Student: The target is a response regulator from Sphingomonas, with this sequence: MTVRTLLIDDDPDTRAIVALALDLHPDFAVAAVSRLDAADTLRRGVDAFDLILLDMKTSDMSAGALVGTVRQWSSSAAIPVLILSPKHSDAERSYRSAGAQGVIAKPFDPVALPDRVLDMLEPFGAPARRSAG

The starting antibody Fv, numbered sequentially along each chain, is: VH: DVQLQESGPSLVKPSQTLSLTCSVTGDSLTRFLDSWIRKFPGNRLEYMGYVAYNGRTSYNPSLKSRISITRDTSKNQYYLDLNSVTTEDTATYYCANGLTGYWGQGTLVTVSA VL: DIVLTQSPATLSVTPGNSVSLSCRASQSIRKSVHWYQQKSHESPRLLIKYASIRLSGIPSRFSGSGSGTDFTLSINSVETEDFGMYFCQQSYKGHFTFGGGTKLEIK

This is the structural model for those sequences.
Amino acid sequence: MTVRTLLIDDDPDTRAIVALALDLHPDFAVAAVSRLDAADTLRRGVDAFDLILLDMKTSDMSAGALVGTVRQWSSSAAIPVLILSPKHSDAERSYRSAGAQGVIAKPFDPVALPDRVLDMLEPFGAPARRSAG
Amino acid sequence: DVQLQESGPSLVKPSQTLSLTCSVTGDSLTRFLDSWIRKFPGNRLEYMGYVAYNGRTSYNPSLKSRISITRDTSKNQYYLDLNSVTTEDTATYYCANGLTGYWGQGTLVTVSA
Amino acid sequence: DIVLTQSPATLSVTPGNSVSLSCRASQSIRKSVHWYQQKSHESPRLLIKYASIRLSGIPSRFSGSGSGTDFTLSINSVETEDFGMYFCQQSYKGHFTFGGGTKLEIK
């Protein structure tokens, strides 16, 4: 089963690394966008995605607002959100309070990333698809 | 296409460092993991480790205190250093681009006094 | 530390018959298992990646299956060129290990 992933990342180097790491795994299909494009992408088709992967910078004080915005936009509110966060950030509790399902510390081994993501999704079950009803 | 070729000594004395070079030619767009694998007498394979395209390394825990894998992108080469070798390190050493199916031909390294 | 146990250690088969080779992981590795063939004096050849995805150029008589801990490589109608060593390798979370191998030999 394919995990249709929206990667939201303003850093072109990190965006390329994460997208490559996931695309090489057969269970992932990735669309990568900047934060500017993320709202319009989700507005046009939130049901196109099974996972949102959100890359945070050390200076991001509004990560909870973006998570909350994604929750507001999805009537199902079931799409898991995973955060890529700087290793020295103390913000993990804040991200989880805002609704993130998990946090992956940067830097990470890109080879390990797909299986780490799949493991984090396992407690929530397979992503639901409305057309499967 | 990617081509890989191992080079280095075929004989190393115990306690020395084994140093090998993998020279890479061809289309680097398919290159993902700069890896070293070895095959012992008796047909046992061991994945020694890799350097991922972003520079992160992963080493076999049994070798972690003795192994270093590094790269020089200007020469399109990557390297294996294995410290403090013993006769149990006698093997055919392969460089490979992990999970893509590209392998070197292998080089036999004998560790003997 | 993920251990892959391959069985049997040796499998004797008459060409034309079908065989199945087993690889069992010490913990769930999802589908992160890959199958290699190595003939005498050759480098390993990747046959199957991620349990079931056959690489380009690999004959259709090779197929893979399994998920979790139990994985199988099947060879339908074994040909004489198929004899040699077969290894499974896992890539779960970047800690790559090989199984001990299965020798496929002529009966």

Tutor: Every structure and binding verdict here comes from computation, not experiment.

Student: VH Asn54, in CDR-H2, touches target Pro110. Is p.Asn54Met predicted to bind better, worse or the same?

Tutor: Worse. Methionine lies against target Pro107 and Phe108 instead, and VL Arg30 loses a hydrogen bond. The longer side chain may shift the fit.

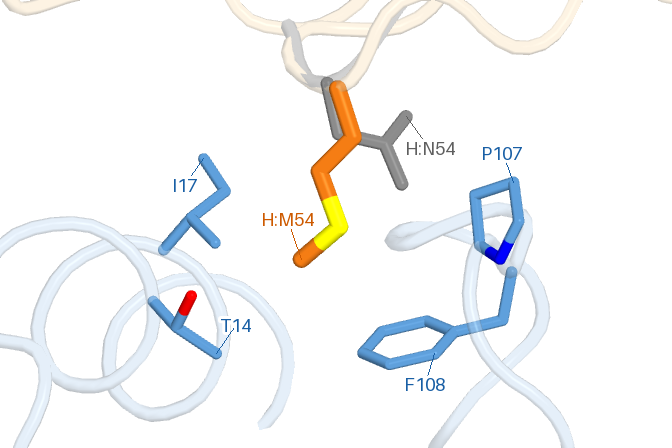
VH p.Asn54Met near target Pro107 and Phe108, with the old binder overlaid on the new pose: old side chain gray, new orange, target blue. The close-ups each come from a single predicted structure, whose polar contacts are dashed; some don't hold up in repeat predictions, and the text doesn't count them.

Student: VH Tyr53 covers target Ile17, Leu20 and Pro110, while VL Arg30 forms salt bridges to target Asp119 and Glu122. Is p.Tyr53Thr with p.Arg30Met harmful or helpful?

Tutor: Very harmful, the prediction suggests. No reliable pose emerges. Lost hydrophobic bulk, lost charge or both could be responsible.

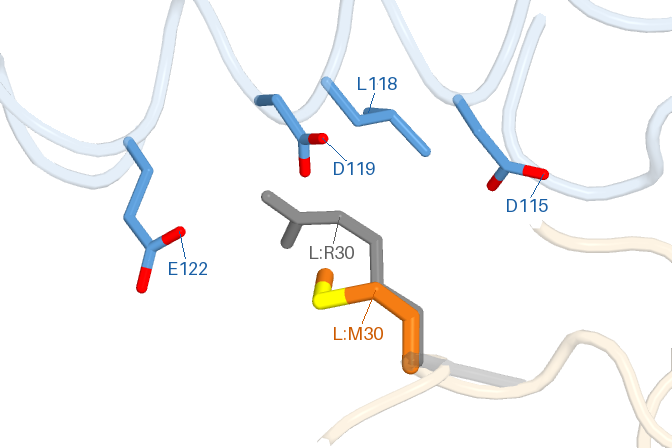
VL p.Arg30Met, overlaid on the earlier pose, near target Asp119 and Glu122.

Student: VH Arg56 contacts target Phe108 and Asp109, and VL Gly94 grazes Asp109, Val111 and Ala112. How would p.Arg56His with p.Gly94Ser affect engagement?

Tutor: It weakens predicted engagement. Histidine keeps arginine's partners and serine meets Asp109, but VL Lys93 loses its salt bridge to target Asp119. Replacing the flexible glycine might disturb CDR-L3.

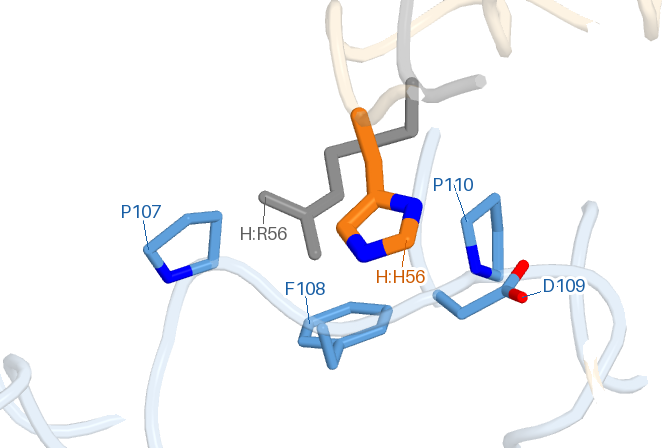
VH p.Arg56His beside target Phe108 and Asp109.

Student: VL Ser32 hydrogen-bonds to target Asp115. Is p.Ser32Ala likely to make the binder stickier?

Tutor: No, it is predicted to be far less sticky. Alanine hardly reaches Asp115, and other contacts rearrange. The hydroxyl probably gives that carboxylate a useful partner.

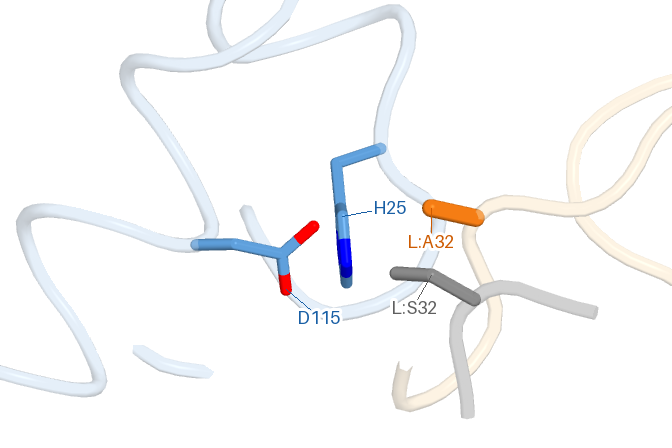
VL p.Ser32Ala near target His25 and Asp115.

Student: At the same serine and the hydrophobic contact of VH Tyr53, does VL p.Ser32Asp with VH p.Tyr53Asp weaken or strengthen association?

Tutor: It greatly weakens modelled association, leaving no trustworthy pose. One carboxylate would face target Asp115 and the other a nonpolar patch, so either could be costly.

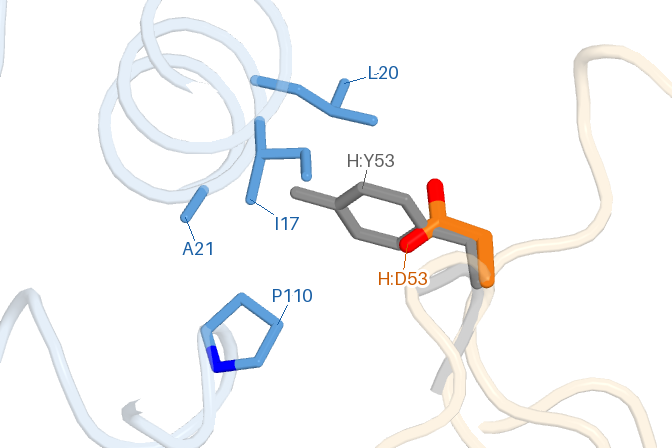
VH p.Tyr53Asp, overlaid on the earlier pose, near target Ile17, Leu20 and Pro110.

Student: VH Arg56 lies along target Phe108 and Asp109, and VH Ser58 only brushes Asp109. What would you expect from p.Arg56Phe with p.Ser58Asn?

Tutor: Probably stronger binding, by the prediction, so this becomes the incumbent. Phenylalanine spans target Pro107 through Asp109, and asparagine hydrogen-bonds to Asp109. A ring against the loop and a longer-reaching donor could both help.

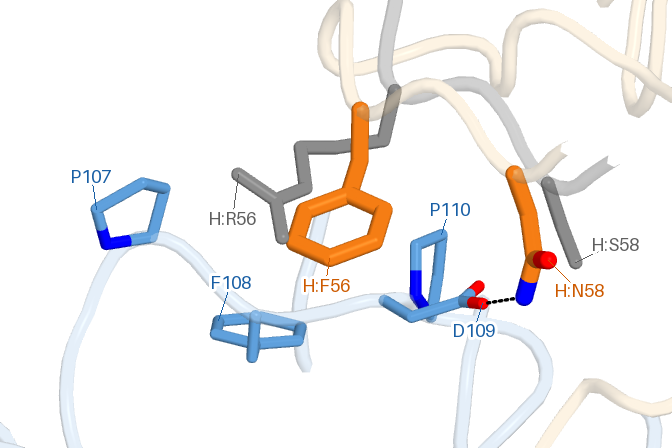
VH p.Arg56Phe and p.Ser58Asn beside target Pro107, Phe108 and Asp109.

Student: VH Asn54 now touches target Ile17 and Pro110 and hydrogen-bonds to the Phe108 backbone. VL Phe96 touches target Val111. Is p.Asn54Leu with p.Phe96Met better, worse or the same?

Tutor: About the same in the model, so the incumbent stays. Leucine keeps only Ile17, and methionine keeps Val111. New nonpolar contacts from VH Phe32 may offset the lost bond.

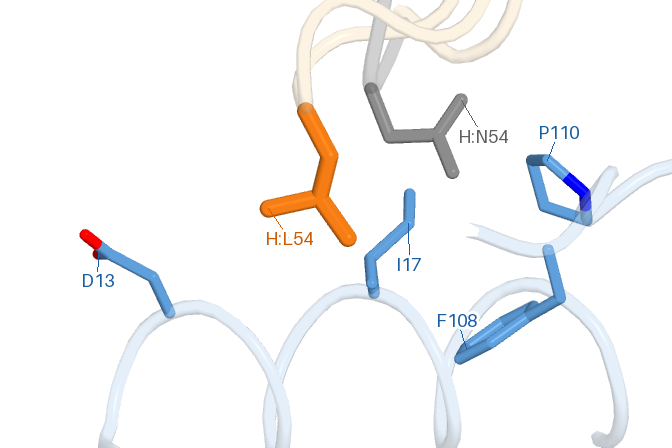
VH p.Asn54Leu near target Ile17, Phe108 and Pro110.

Student: VH Phe32, in CDR-H1, has no consistent contact in the incumbent. Is p.Phe32Tyr harmful or helpful?

Tutor: Neither, by the prediction. Tyrosine reaches target Leu24, but its hydroxyl gains no hydrogen bond, perhaps explaining the indifference.

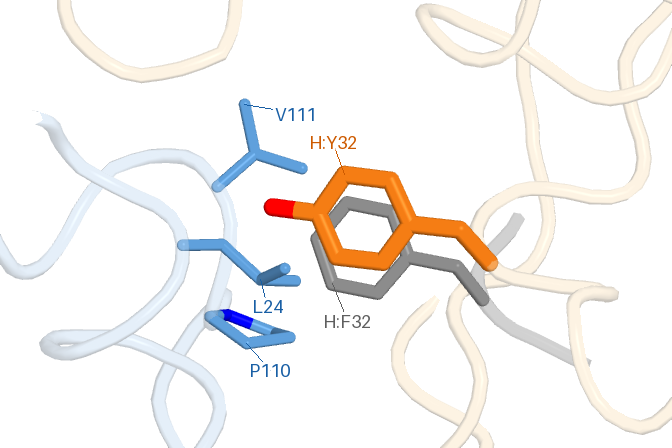
VH p.Phe32Tyr near target Leu24.

Student: VH Tyr53 keeps its hydrophobic partners and now hydrogen-bonds to the backbone of target Ile17 and Ala21. VL Tyr50 rests against target His25 and Pro26. How would p.Tyr53Met with p.Tyr50Thr affect engagement?

Tutor: Predicted engagement is essentially unchanged. Methionine still covers Ile17 and Leu20, while threonine keeps His25 and Pro26 and hydrogen-bonds to the target Leu24 backbone. Unlike threonine or aspartate at VH 53, methionine may supply enough nonpolar surface.

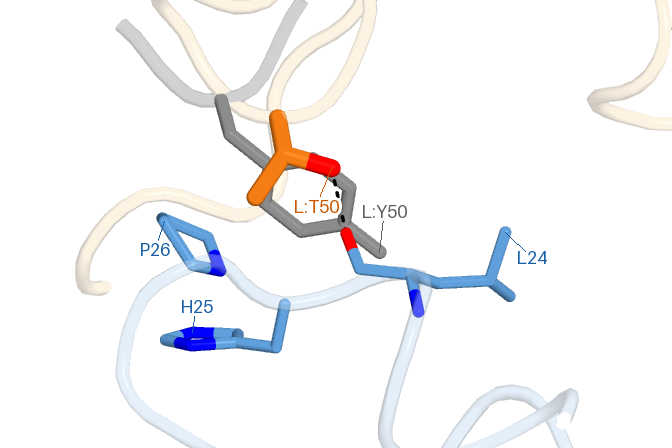
VL p.Tyr50Thr beside target Leu24, His25 and Pro26.

Student: VL Ile53 touches target Pro26. VL Lys93 contacts target Asp115 and Arg116 and pairs with Asp119. Is p.Ile53Gln with p.Lys93Asp likely to be stickier?

Tutor: No, the model leaves it about level. Glutamine retains Pro26, while aspartate only skims target Ala112. The lysine's salt bridge seems dispensable here, perhaps because VL Arg30 also pairs with Asp119.

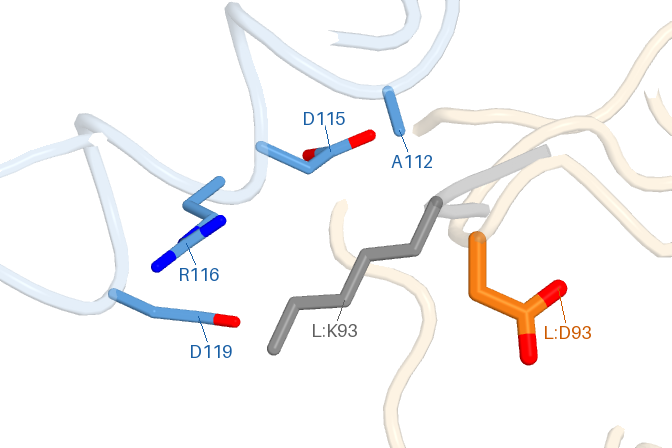
VL p.Lys93Asp near target Ala112 and Asp119.

Student: VH Asn58 hydrogen-bonds to target Asp109, and VL Arg30 pairs with target Asp119 and Glu122. Does p.Asn58Tyr with p.Arg30Pro weaken or strengthen association?

Tutor: Neither, as modelled. Both new residues lack lasting contacts, and even VL Ser32 loses its bond to target Asp115, though VL Lys93 gains one through its backbone. The contacts don't explain this tolerance, but it suggests Arg30 is not essential.

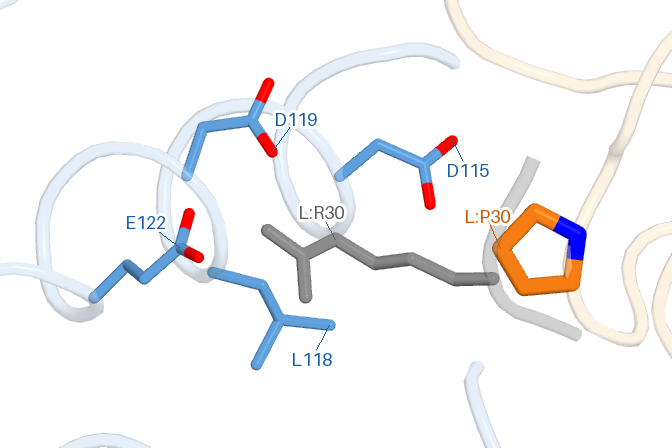
VL p.Arg30Pro near target Asp119 and Glu122.

Student: VH Thr30 makes no regular contact, while VL Tyr92 touches target Asp115 and hydrogen-bonds to Asp119. What would you expect from p.Thr30Phe with p.Tyr92Arg?

Tutor: Probably nothing, the prediction says. Phenylalanine finds no partner. Arginine forms salt bridges to both aspartates, but VL Lys93 loses its own, so one cation may simply replace another.

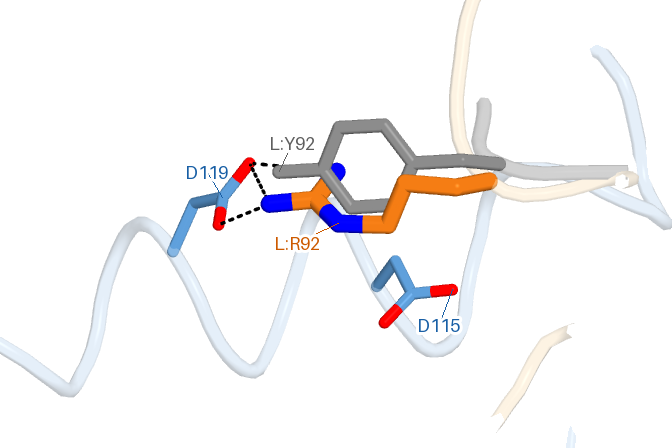
VL p.Tyr92Arg beside target Asp115 and Asp119.

Student: VH Tyr50 hydrogen-bonds to target Asp109 and touches Val111, and VH Phe56 spans target Pro107 through Asp109. Is p.Tyr50Trp with p.Phe56Asn better, worse or the same?

Tutor: Far worse in the prediction. Tryptophan touches Asp109 without bonding and loses Val111, the new asparagine scarcely meets the loop, and VH Asn58 loses its bond too. The hold on this loop seems important, though the changes cannot be separated.

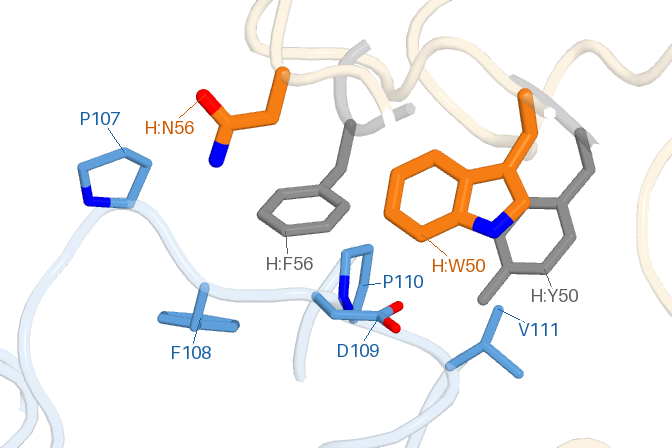
VH p.Tyr50Trp and p.Phe56Asn near target Phe108, Asp109 and Val111.

Student: With VH Phe56 on that loop and VL Lys93 paired with target Asp119, is p.Phe56Tyr with p.Lys93Asp harmful or helpful?

Tutor: Neither, apparently, in the model. Tyrosine keeps phenylalanine's partners, and aspartate again gives up the salt bridge. Either ring seems to suit the loop.

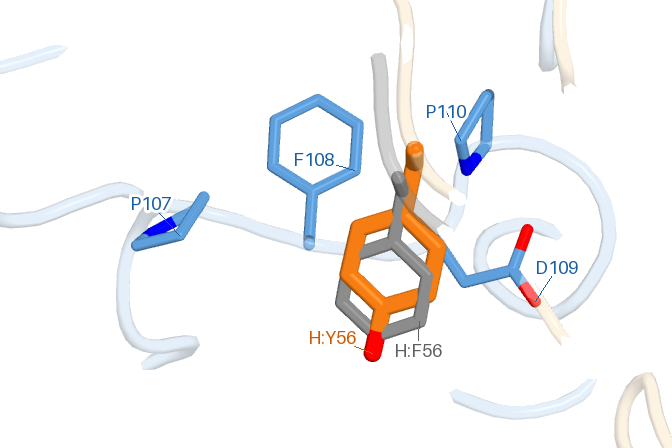
VH p.Phe56Tyr beside target Pro107, Phe108 and Asp109.

Student: VH Ala52, in CDR-H2, touches only target Pro110. How would p.Ala52Phe affect engagement?

Tutor: It strengthens predicted engagement and becomes the incumbent. The ring contacts target Leu20, Ala21, Leu24, Pro110 and Val111. It probably fills a hydrophobic hollow between helices, outweighing the backbone hydrogen bond that VH Asn54 loses.

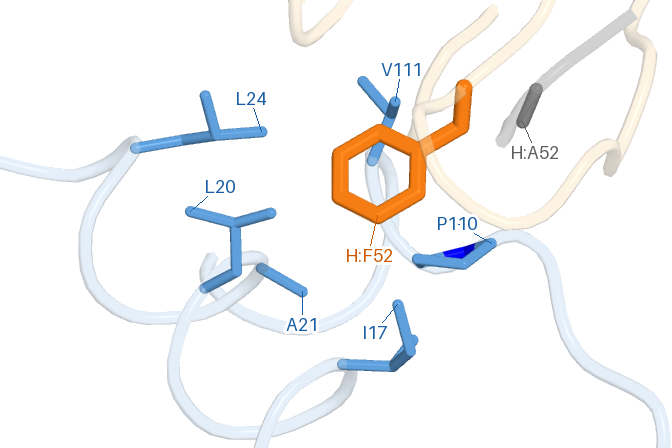
VH p.Ala52Phe among target Leu20, Ala21, Leu24, Pro110 and Val111.

Student: VL Ile53 still touches target Pro26. Is p.Ile53Gln alone likely to make this incumbent stickier?

Tutor: No, the prediction is less sticky. Glutamine only grazes Pro26, and VL Lys93 loses its contacts. Isoleucine may suit proline's ring better, but the earlier step with glutamine was neutral, so context seems to matter.

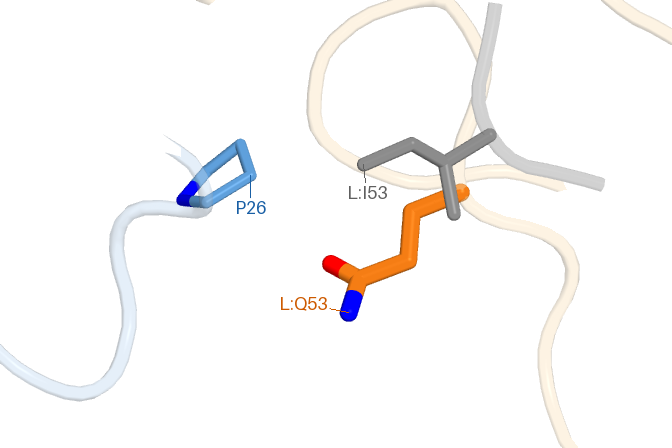
VL p.Ile53Gln near target Pro26.

Student: VL Ile29, in CDR-L1, has no persistent target contact. Does p.Ile29Val weaken or strengthen association?

Tutor: Neither, as computed. Valine also stays off the target, which probably explains why, although neighboring VL Arg30 loses some contacts.

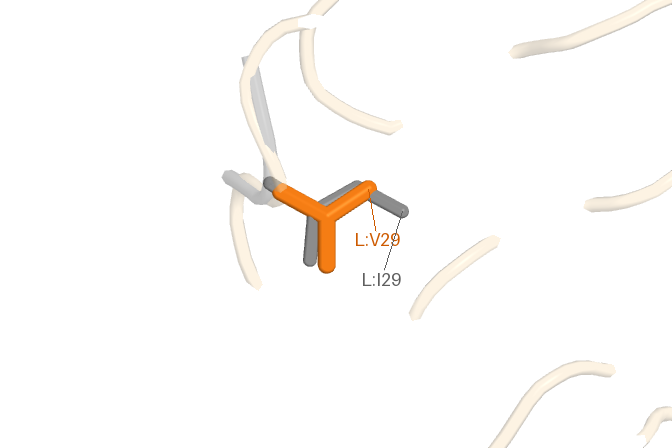
VL p.Ile29Val, with no target residue close enough to draw.

Student: Which design comes out best overall?

Tutor: The one carrying VH p.Ala52Phe, p.Arg56Phe and p.Ser58Asn, with VL unchanged. It is predicted to bind far better than the start, in a confidently modelled interface: VH: DVQLQESGPSLVKPSQTLSLTCSVTGDSLTRFLDSWIRKFPGNRLEYMGYVFYNGFTNYNPSLKSRISITRDTSKNQYYLDLNSVTTEDTATYYCANGLTGYWGQGTLVTVSA VL: DIVLTQSPATLSVTPGNSVSLSCRASQSIRKSVHWYQQKSHESPRLLIKYASIRLSGIPSRFSGSGSGTDFTLSINSVETEDFGMYFCQQSYKGHFTFGGGTKLEIK

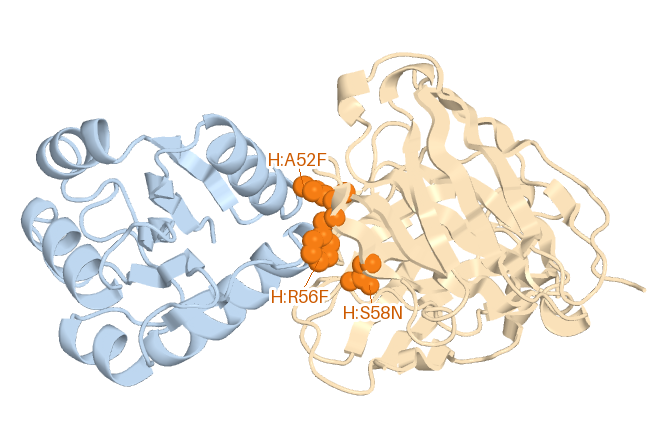
The final complex, target pale blue and binder pale orange, with changed side chains as orange spheres.

Student: What does this target want from a binder?

Tutor: The predictions favor nonpolar bulk from CDR-H2. Phenylalanine at VH 52, the only gain from a lone change, sits between target Leu20, Leu24, Pro110 and Val111. Tyrosine or methionine at VH 53 covers target Ile17 and Leu20. Along the target's Asp109 loop, they favor phenylalanine or tyrosine at VH 56 and a hydrogen-bonding tyrosine at VH 50, with asparagine at VH 58 apparently optional.

In VL, they favor Ser32 facing target Asp115 and, less firmly, Ile53 against target Pro26. Extra salt bridges to the acidic helix bring no evident gain, and those from VL 30 and 93 appear expendable in the pairings tried.

They disfavor alanine at VL 32 and methionine at VH 54. On evidence from paired changes only, they also warn against aspartate at VL 32, small polar residues at VH 53 or 56, and tryptophan at VH 50.